User: What surface does this minibinder cover on its target, a ribbon-helix-helix domain-containing protein from Pseudomonadota?

Target: MTDQPLHPPVKRSVTIAGHPTSISLEPVFWEALEAEATRLALPVNALVARIDVERMEADDPPNLTSAIRQWLWHRRSDQTAA

Starting binder: HNYYFYVQVNAYLIDFIRERLKAAGDKNALEDADNPEDDDEYAAQAAAATGGRGLSPEQFRRLRRLLRQYRRYYRESRRLYRRQLQ

The two are predicted to dock like this:
């Protein structure tokens, strides 16, 4: 664990399904999301929309912000566990 | 506004959702996507195809609804892009 300071969520508008959607994520999660979008060669809004599709597949869908954080957590776990 | 960018993103999402529906047993994802009256029939077919281990009927209906939304936005973004070129 690093000694990084904690930050409040940052609100950004991301267009999903033709509608601007307000998403609040802490900077560390925005940075991770942008990095994953780059690695996948996707625009950030396409990656967020893809996560939203996966969210809809859940038995009890979490809100989008929670889904994004969980998705990023599992991406990091998969990369370090490989 | 960069409507061509949205045409590309919406097309990507349409294909992504179609692949998720196919994996869940929906063989007709494209042909009847715009008709919500068929959602229950296709959800039942998908459940039968996967032995009930795939998506629930509600999850399946959510994906079909989302596919219809992206198809609508794809068509609108194409229309706006063409107007922008005039």
């Amino acid at each position: 664990m690093t000694d990084q300071p904690l930050h409040p969520p940052v609100k950004r508008s991301v267009t999903i399904a033709g509608h601007p959607t307000s998403i609040s994520l802490e900077p560390v999660f925005w940075e991770a999301l942008e990095a994953e979008a780059t690695r996948l060669a996707l625009p950030v809004n396409a990656l967020v929309a893809r996560i939203d599709v996966e969210r809809m597949e859940a038995d009890d869908p979490p809100n989008l912000t929670s889904a994004i954080r969980q998705w990023l957590w599992h991406r990091r776990s998969d990369q370090t566990a490989a | 506004h960069n409507y061509y960018f949205y045409v590309q993103v919406n097309a990507y999402l349409i294909d992504f959702i179609r692949e998720r529906l196919k994996a869940a047993g929906d063989k007709n994802a494209l042909e009847d996507a715009d008709n919500p009256e068929d959602d229950d029939e296709y959800a039942a077919q998908a459940a039968a195809a996967t032995g009930g281990r795939g998506l629930s009927p509600e999850q399946f209906r959510r994906l079909r609804r989302l596919l219809r939304q992206y198809r609508r936005y794809y068509r609108e973004s194409r229309r706006l892009y063409r107007r922008q070129l005039q």

Reply: It covers one face of a target helix, from N45 to E57, the loops at either end, and a neighboring strand and loop from T15 to H19. The middle of this patch is largely nonpolar, with A46, A49 and V53, while E54, E57 and D59 form an acidic edge. The binder lays its first and third helices across it. All structures and shifts in binding described here are computed, not measured.

User: I'm thinking about F16I in the binder's first helix, where the phenylalanine rests on target R50 and V53. Is it worth it?

Reply: Probably not; binding is predicted to fall sharply. The mutant has no reliable placement on the target. Isoleucine is also hydrophobic, but its shorter, branched shape likely cannot replace the ring's broad surface. F16 stays.

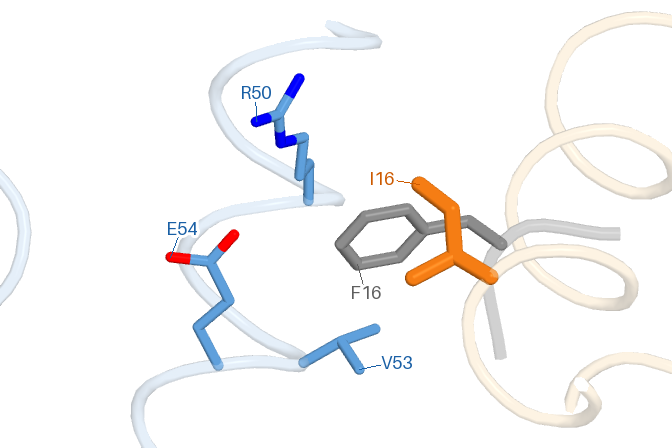
Binder F16I near target R50, V53 and E54, with the old side chain gray, the new one orange and target residues blue. The close-ups each come from a single predicted structure, whose polar contacts are dashed; the discussion ignores those that don't recur across predictions.

User: Binder R20, a turn further along, forms salt bridges with target E54 and E57. Is R20E expected to enhance or reduce affinity?

Reply: It is expected to reduce it greatly, and no convincing complex emerges. The change removes a positive charge from the acidic edge and substitutes a negative one, presumably turning attraction into repulsion.

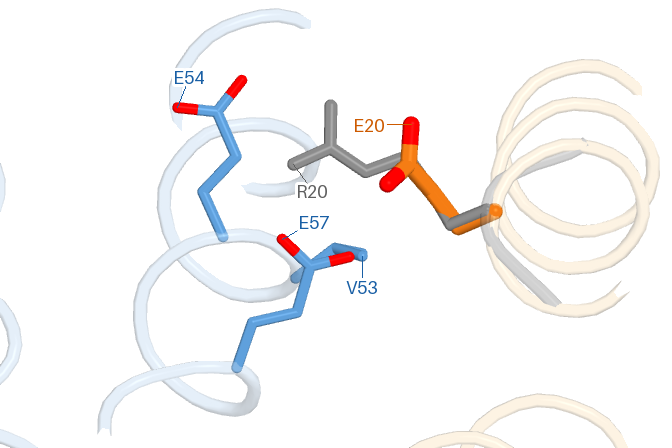
Binder R20E, overlaid on the earlier design's pose, with target V53, E54 and E57.

User: Would F5R hurt the binder's grip? This ring, early in the first helix, touches target P43 and N45.

Reply: No, predicted binding holds steady. Arginine keeps the contact with target P43 and loses the one with N45. Its long carbon stem may cover the proline well enough that a ring is unnecessary. With no gain, F5 stays.

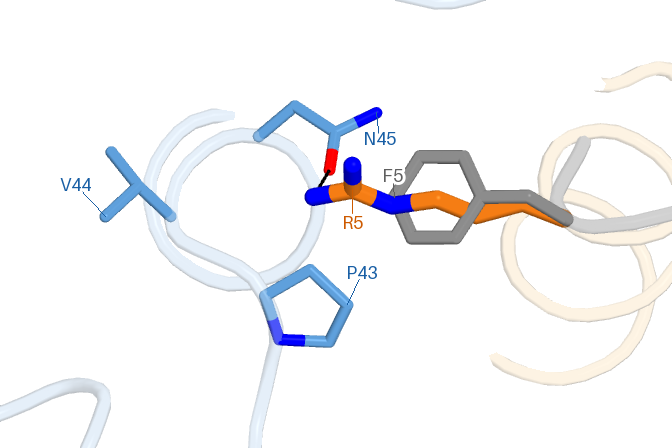
Binder F5R beside target P43, V44 and N45.

User: In the third helix, binder R62 hydrogen-bonds to the backbone of target M56 and A58 and lies against M56 and P61. Is R62K worth making?

Reply: Probably not; a drop in binding is predicted. Lysine only grazes target M56, and binder Q59 stops packing against target A58. The charge is unchanged, so the cost in this design may come from losing arginine's reach and hydrogen bonds along with that neighboring contact.

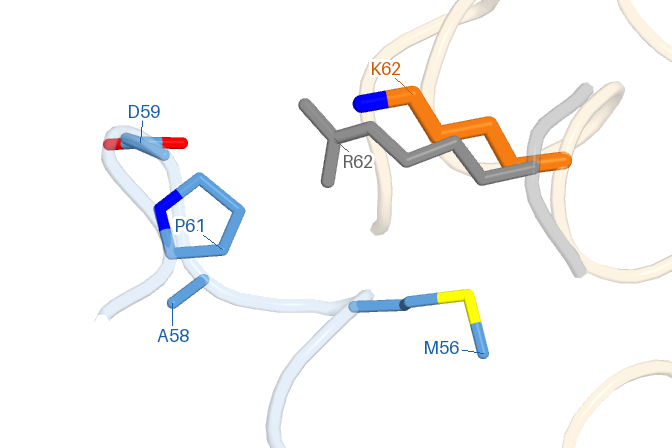
Binder R62K with target M56, A58, D59 and P61.

User: Should R20N raise or lower affinity? It puts a neutral amide in place of the arginine paired with target E54 and E57.

Reply: Affinity is expected to be far lower, with no dependable binding arrangement. Asparagine brings no charge repulsion, which suggests that losing the long, positive side chain is damaging in itself.

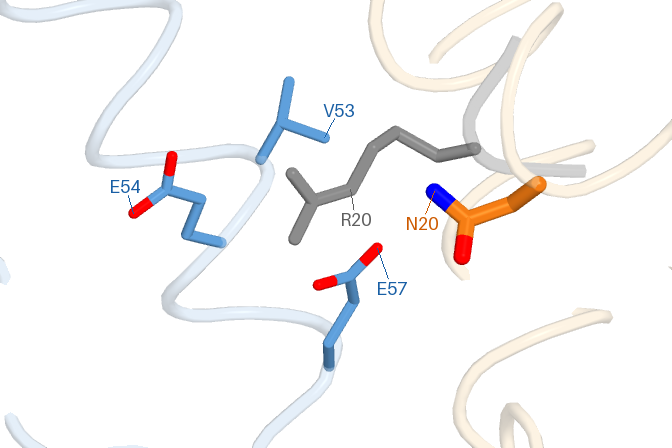
Binder R20N, superimposed on the earlier design's pose, with target V53, E54 and E57.

User: Binder I17, in the first helix, sits against target V53. Would I17F loosen the hold?

Reply: Yes, it is predicted to weaken binding. Phenylalanine still meets target V53, but the binder shifts. Binder F5 trades target N45 for A41, binder V9 trades target A46 for L42 and P43, and binder Y6 leaves target T15. The ring probably needs more room than this spot offers.

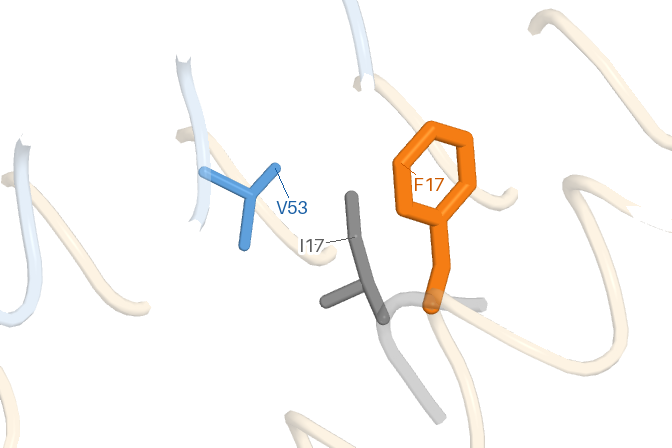
Binder I17F next to target V53.

User: What about L13V, where the first-helix leucine contacts target A49? Is that worthwhile?

Reply: Probably, yes. A gain in binding is predicted. Valine keeps the contact with target A49, while binder Y12 gains target A46 and binder F16 gains target E54; binder Q59 loses its packing against target A58. A smaller side chain may let its neighbors settle closer. This mutant becomes the best design so far.

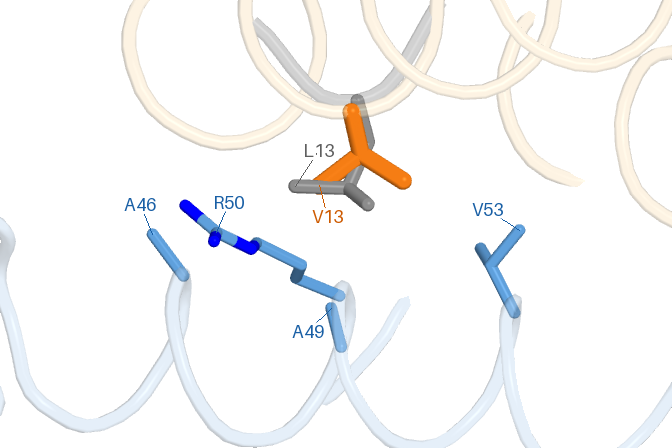
Binder L13V among target A46, A49, R50 and V53.

User: In that design, binder R20 pairs with target E57. Is R20I expected to be enhancing or reducing?

Reply: Strongly reducing, by prediction, and the binder cannot be placed with any certainty. A hydrophobic replacement fares like the acidic and neutral polar ones, pointing again to the missing salt bridge.

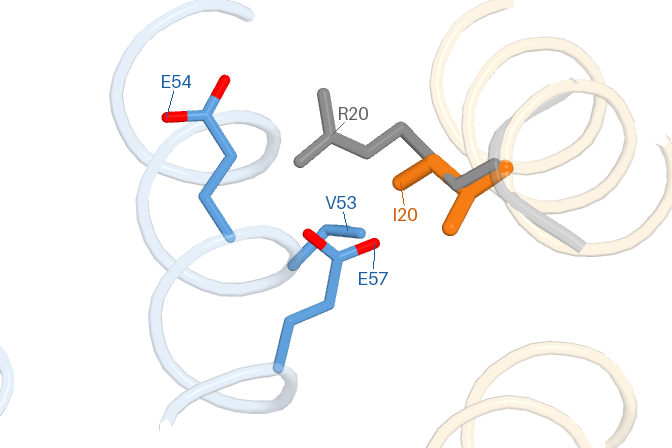
Binder R20I, laid over the earlier design's pose, with target V53, E54 and E57.

User: Would I17V, trimming the isoleucine that touches target V53, cost any grip?

Reply: No, binding is expected to stay level. Valine still reaches target V53, so this position seems to accept a slightly smaller side chain more readily than a bulky ring. I17 is retained.

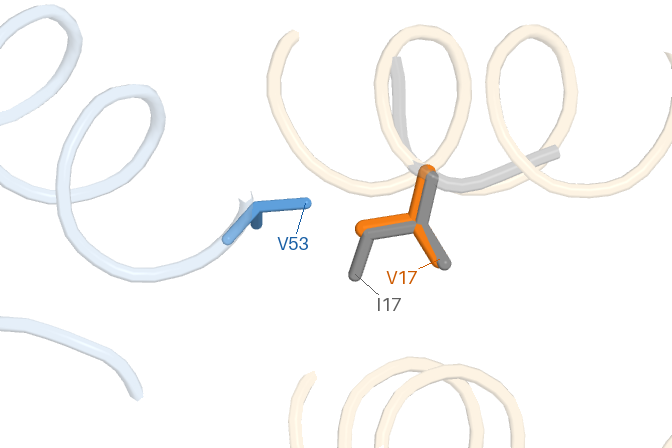
Binder I17V next to target V53.

User: Binder V13 now lies against target A49. Is V13K worth considering?

Reply: Probably not; a large loss of binding is predicted, with no trustworthy bound structure. Lysine would likely bury a long, charged side chain in a snug nonpolar site.

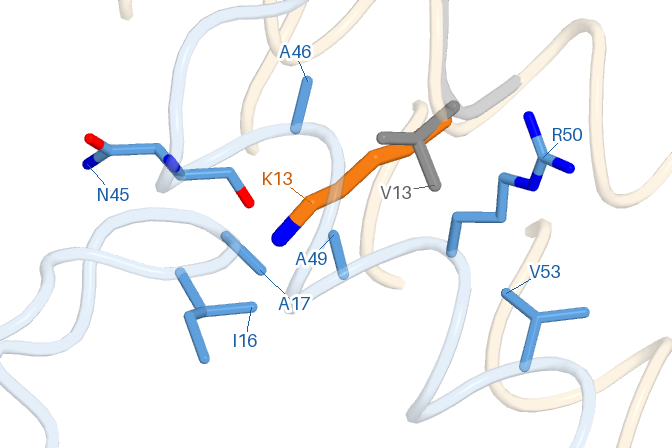
Binder V13K, overlaid on the earlier design's pose, with target I16, A17, N45, A46, A49, R50 and V53.

User: Which way should V9N move affinity? That first-helix valine touches target N45 and A46.

Reply: It is expected to fall steeply, and how the mutant would sit is unresolved. Asparagine is similar in size, so polarity is a likely problem: its amide may have to shed water without finding hydrogen-bond partners. V9 stays.

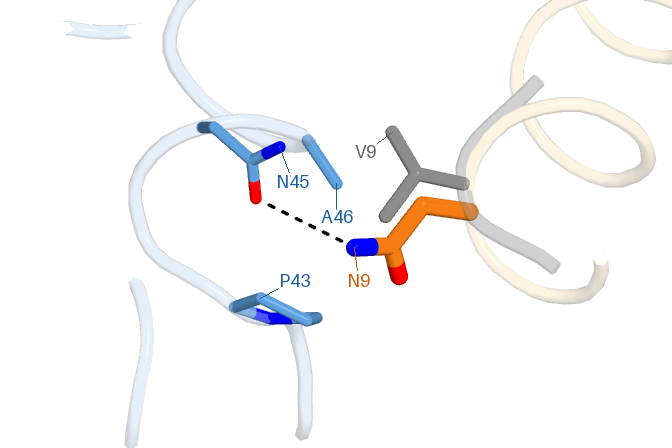
Binder V9N beside target P43, N45 and A46.

User: Binder Y73, in the third helix, covers target A17, G18 and H19 and hydrogen-bonds to H19. Would Y73A hurt the grip?

Reply: No, it is predicted to improve it. Alanine touches only target A17, so the contacts do not explain the gain. Perhaps tyrosine's bulk is awkward against this loop. Y73A joins L13V in the best design so far.

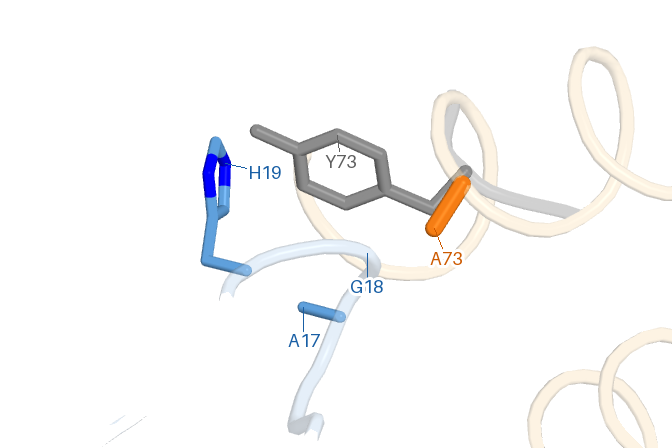
Binder Y73A with target A17, G18 and H19.

User: Is it worth going on to A73E, replacing the alanine that meets target A17?

Reply: Not for binding; no real change is expected. Glutamate touches target A17 and G18, and binder Q69 picks up target A17. Meanwhile, binder Y70 loses target A49, and binder R20 loses a bridge to target E54 that comes and goes between models. These shifts may cancel out. A73 stays.

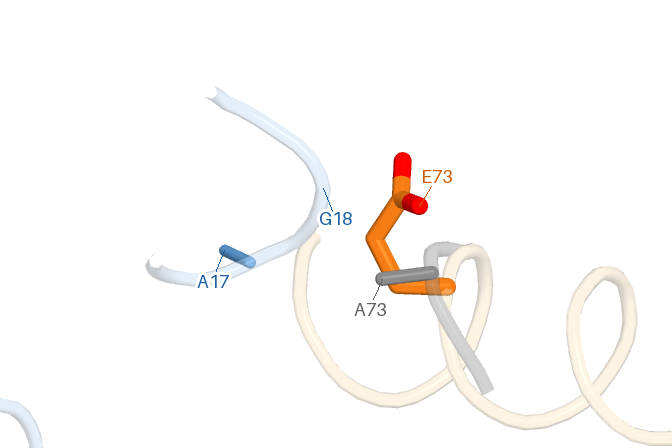
Binder A73E beside target A17 and G18.

User: Are Q59N and Q69V together expected to enhance or reduce affinity? In the third helix, binder Q59 rests on target E57 and hydrogen-bonds to its backbone and to target D59, while binder Q69 just brushes target A17.

Reply: They are expected to do neither. Binder N59 hydrogen-bonds to target D59 and the backbone of E57 and A58, and binder V69 remains marginal. Binder R20 loses target E54, and binder R62 loses target P61. The shorter amide appears able to do similar work, though it is not assessed alone. Neither change is kept.

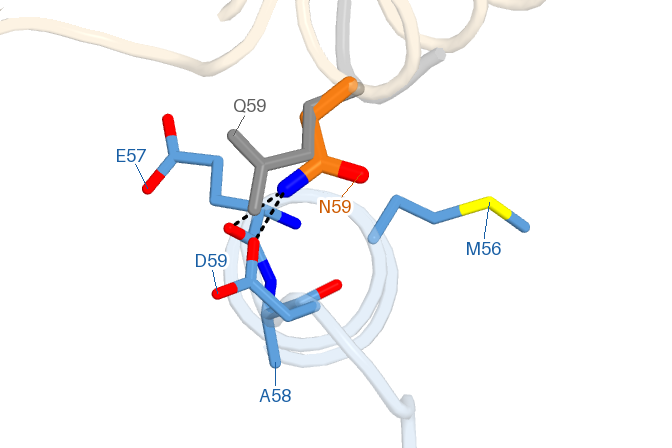
Binder Q59N with target M56, E57, A58 and D59.

User: Would R62A with A73S weaken the hold? Binder R62 still bonds to the backbone of target M56 and A58 and touches M56 and P61; binder A73 touches target A17.

Reply: No, modelled binding is about the same. Binder A62 scarcely reaches target M56, while binder S73 keeps target A17 and adds a hydrogen bond to the backbone of target G18. That bond may offset a loss, or the arginine may matter little in this design; the pair cannot tell us which. Neither is carried forward.

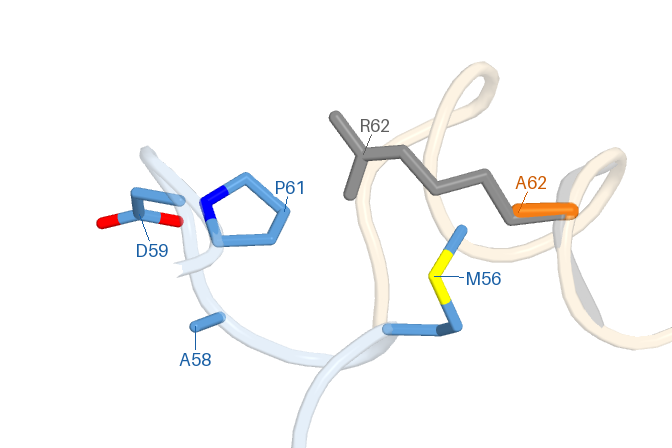
Binder R62A with target M56, A58, D59 and P61.

User: I'm considering E76R with S77N, late in the third helix, where neither residue has a lasting target contact. Is there any benefit?

Reply: Not for binding, which is predicted to stay put. The new residues also make no consistent contact, probably because they lie beyond the interface. The pair is set aside.

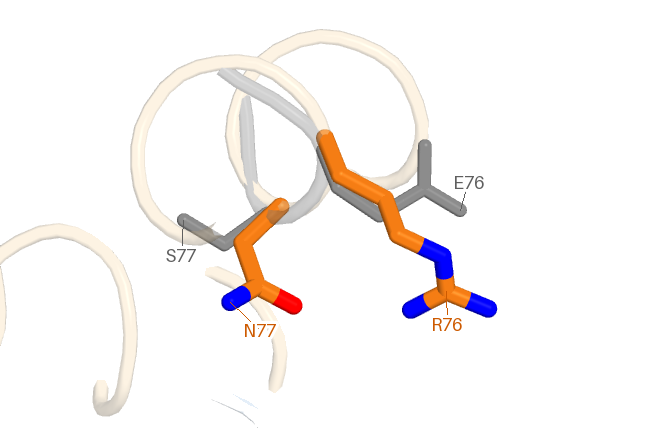
Binder E76R and S77N, with no target residue near enough to draw.

User: Is D38H plus Y70H expected to raise or lower affinity? Binder D38, in the second helix, has no stable target contact, while binder Y70, in the third, lies against target I16, A17 and A49.

Reply: It is expected to raise it. Binder H70 touches only target A17, binder H38 stays off the interface, and binder R20 loses its bridge to target E54. These contacts offer no clear explanation. A smaller ring might fit more comfortably, but neither change can be credited separately. Both enter the best design so far.

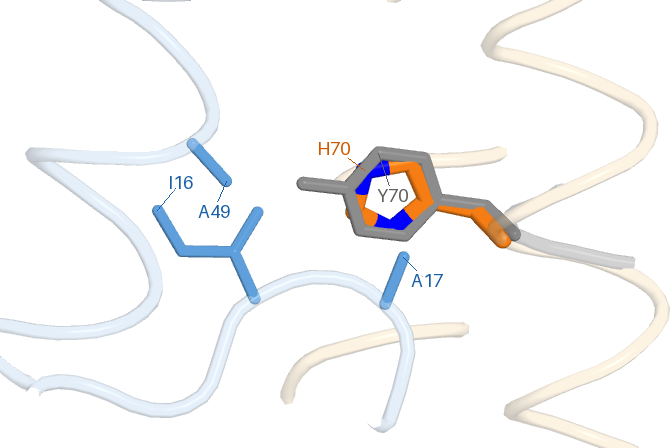
Binder Y70H with target I16, A17 and A49.

User: Would E41A harm the grip? This second-helix glutamate has no regular partner on the target.

Reply: No, binding is predicted to hold. Alanine has no partner either, consistent with this helix playing little direct part in the interface. E41 stays.

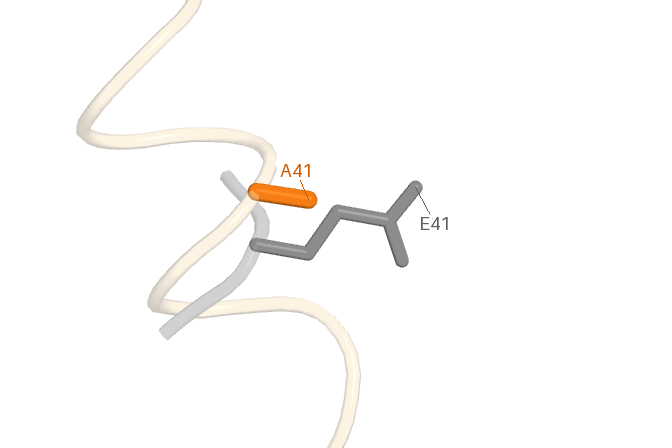
Binder E41A, with no target residue close enough to show.

User: Is R62K worthwhile in the present design? The arginine again contacts target M56 and P61 and bonds to the backbone of M56 and A58.

Reply: Not for binding; little difference is expected, so R62 stays. Lysine lacks the hydrogen bonds but now rests properly against target M56. That may be why a change that is costly in the starting design is tolerated here.

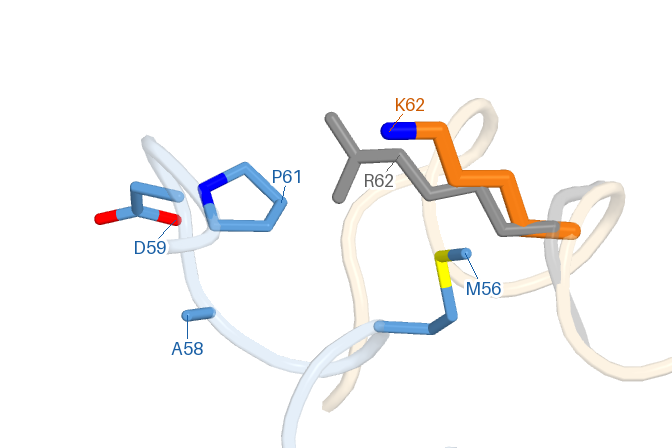
Binder R62K near target M56, A58, D59 and P61.

User: Which design comes out best overall?

Reply: The one carrying L13V, D38H, Y70H and Y73A. It is predicted to bind far better than the starting design, and its interface is modelled with confidence.

Final binder: HNYYFYVQVNAYVIDFIRERLKAAGDKNALEDADNPEHDDEYAAQAAAATGGRGLSPEQFRRLRRLLRQHRRAYRESRRLYRRQLQ

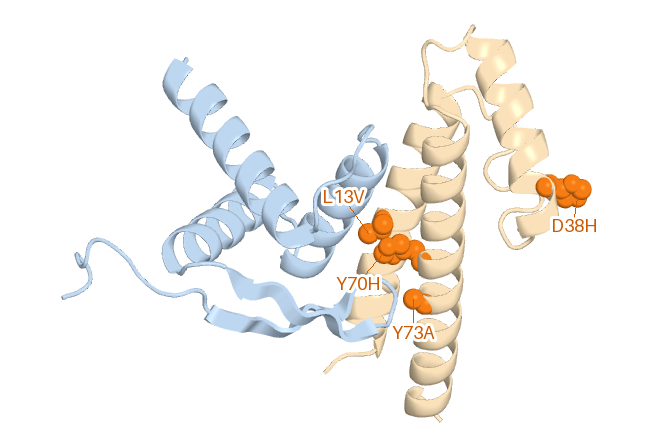
The whole final complex, with the target pale blue, the binder pale orange and side chains that differ from the start as orange spheres.

User: So what does this target want from a binder?

Reply: The predictions favor a closely fitted hydrophobic face on the binder's first helix. That means valine at position 9 against target A46, valine rather than leucine at 13 against target A49, phenylalanine at 16 across target R50 and V53, and isoleucine or valine at 17. They also favor binder R20 paired with target E57, since acidic, neutral polar and hydrophobic replacements all bring large predicted losses.

The third helix has more latitude. An amide at binder position 59 and arginine at 62 supply hydrogen bonds around target M56 to D59, although the value of that arginine seems to depend on the rest of the design. Near target A17, the predictions prefer alanine to tyrosine at binder position 73, with glutamate also tolerated, and favor histidine at 70 when it comes with D38H. More contacts do not always mean better predicted binding.

What they argue against is a polar side chain at binder position 9, a long charged one at 13, removing the ring at 16, adding a ring at 17, and giving up the positive charge at 20.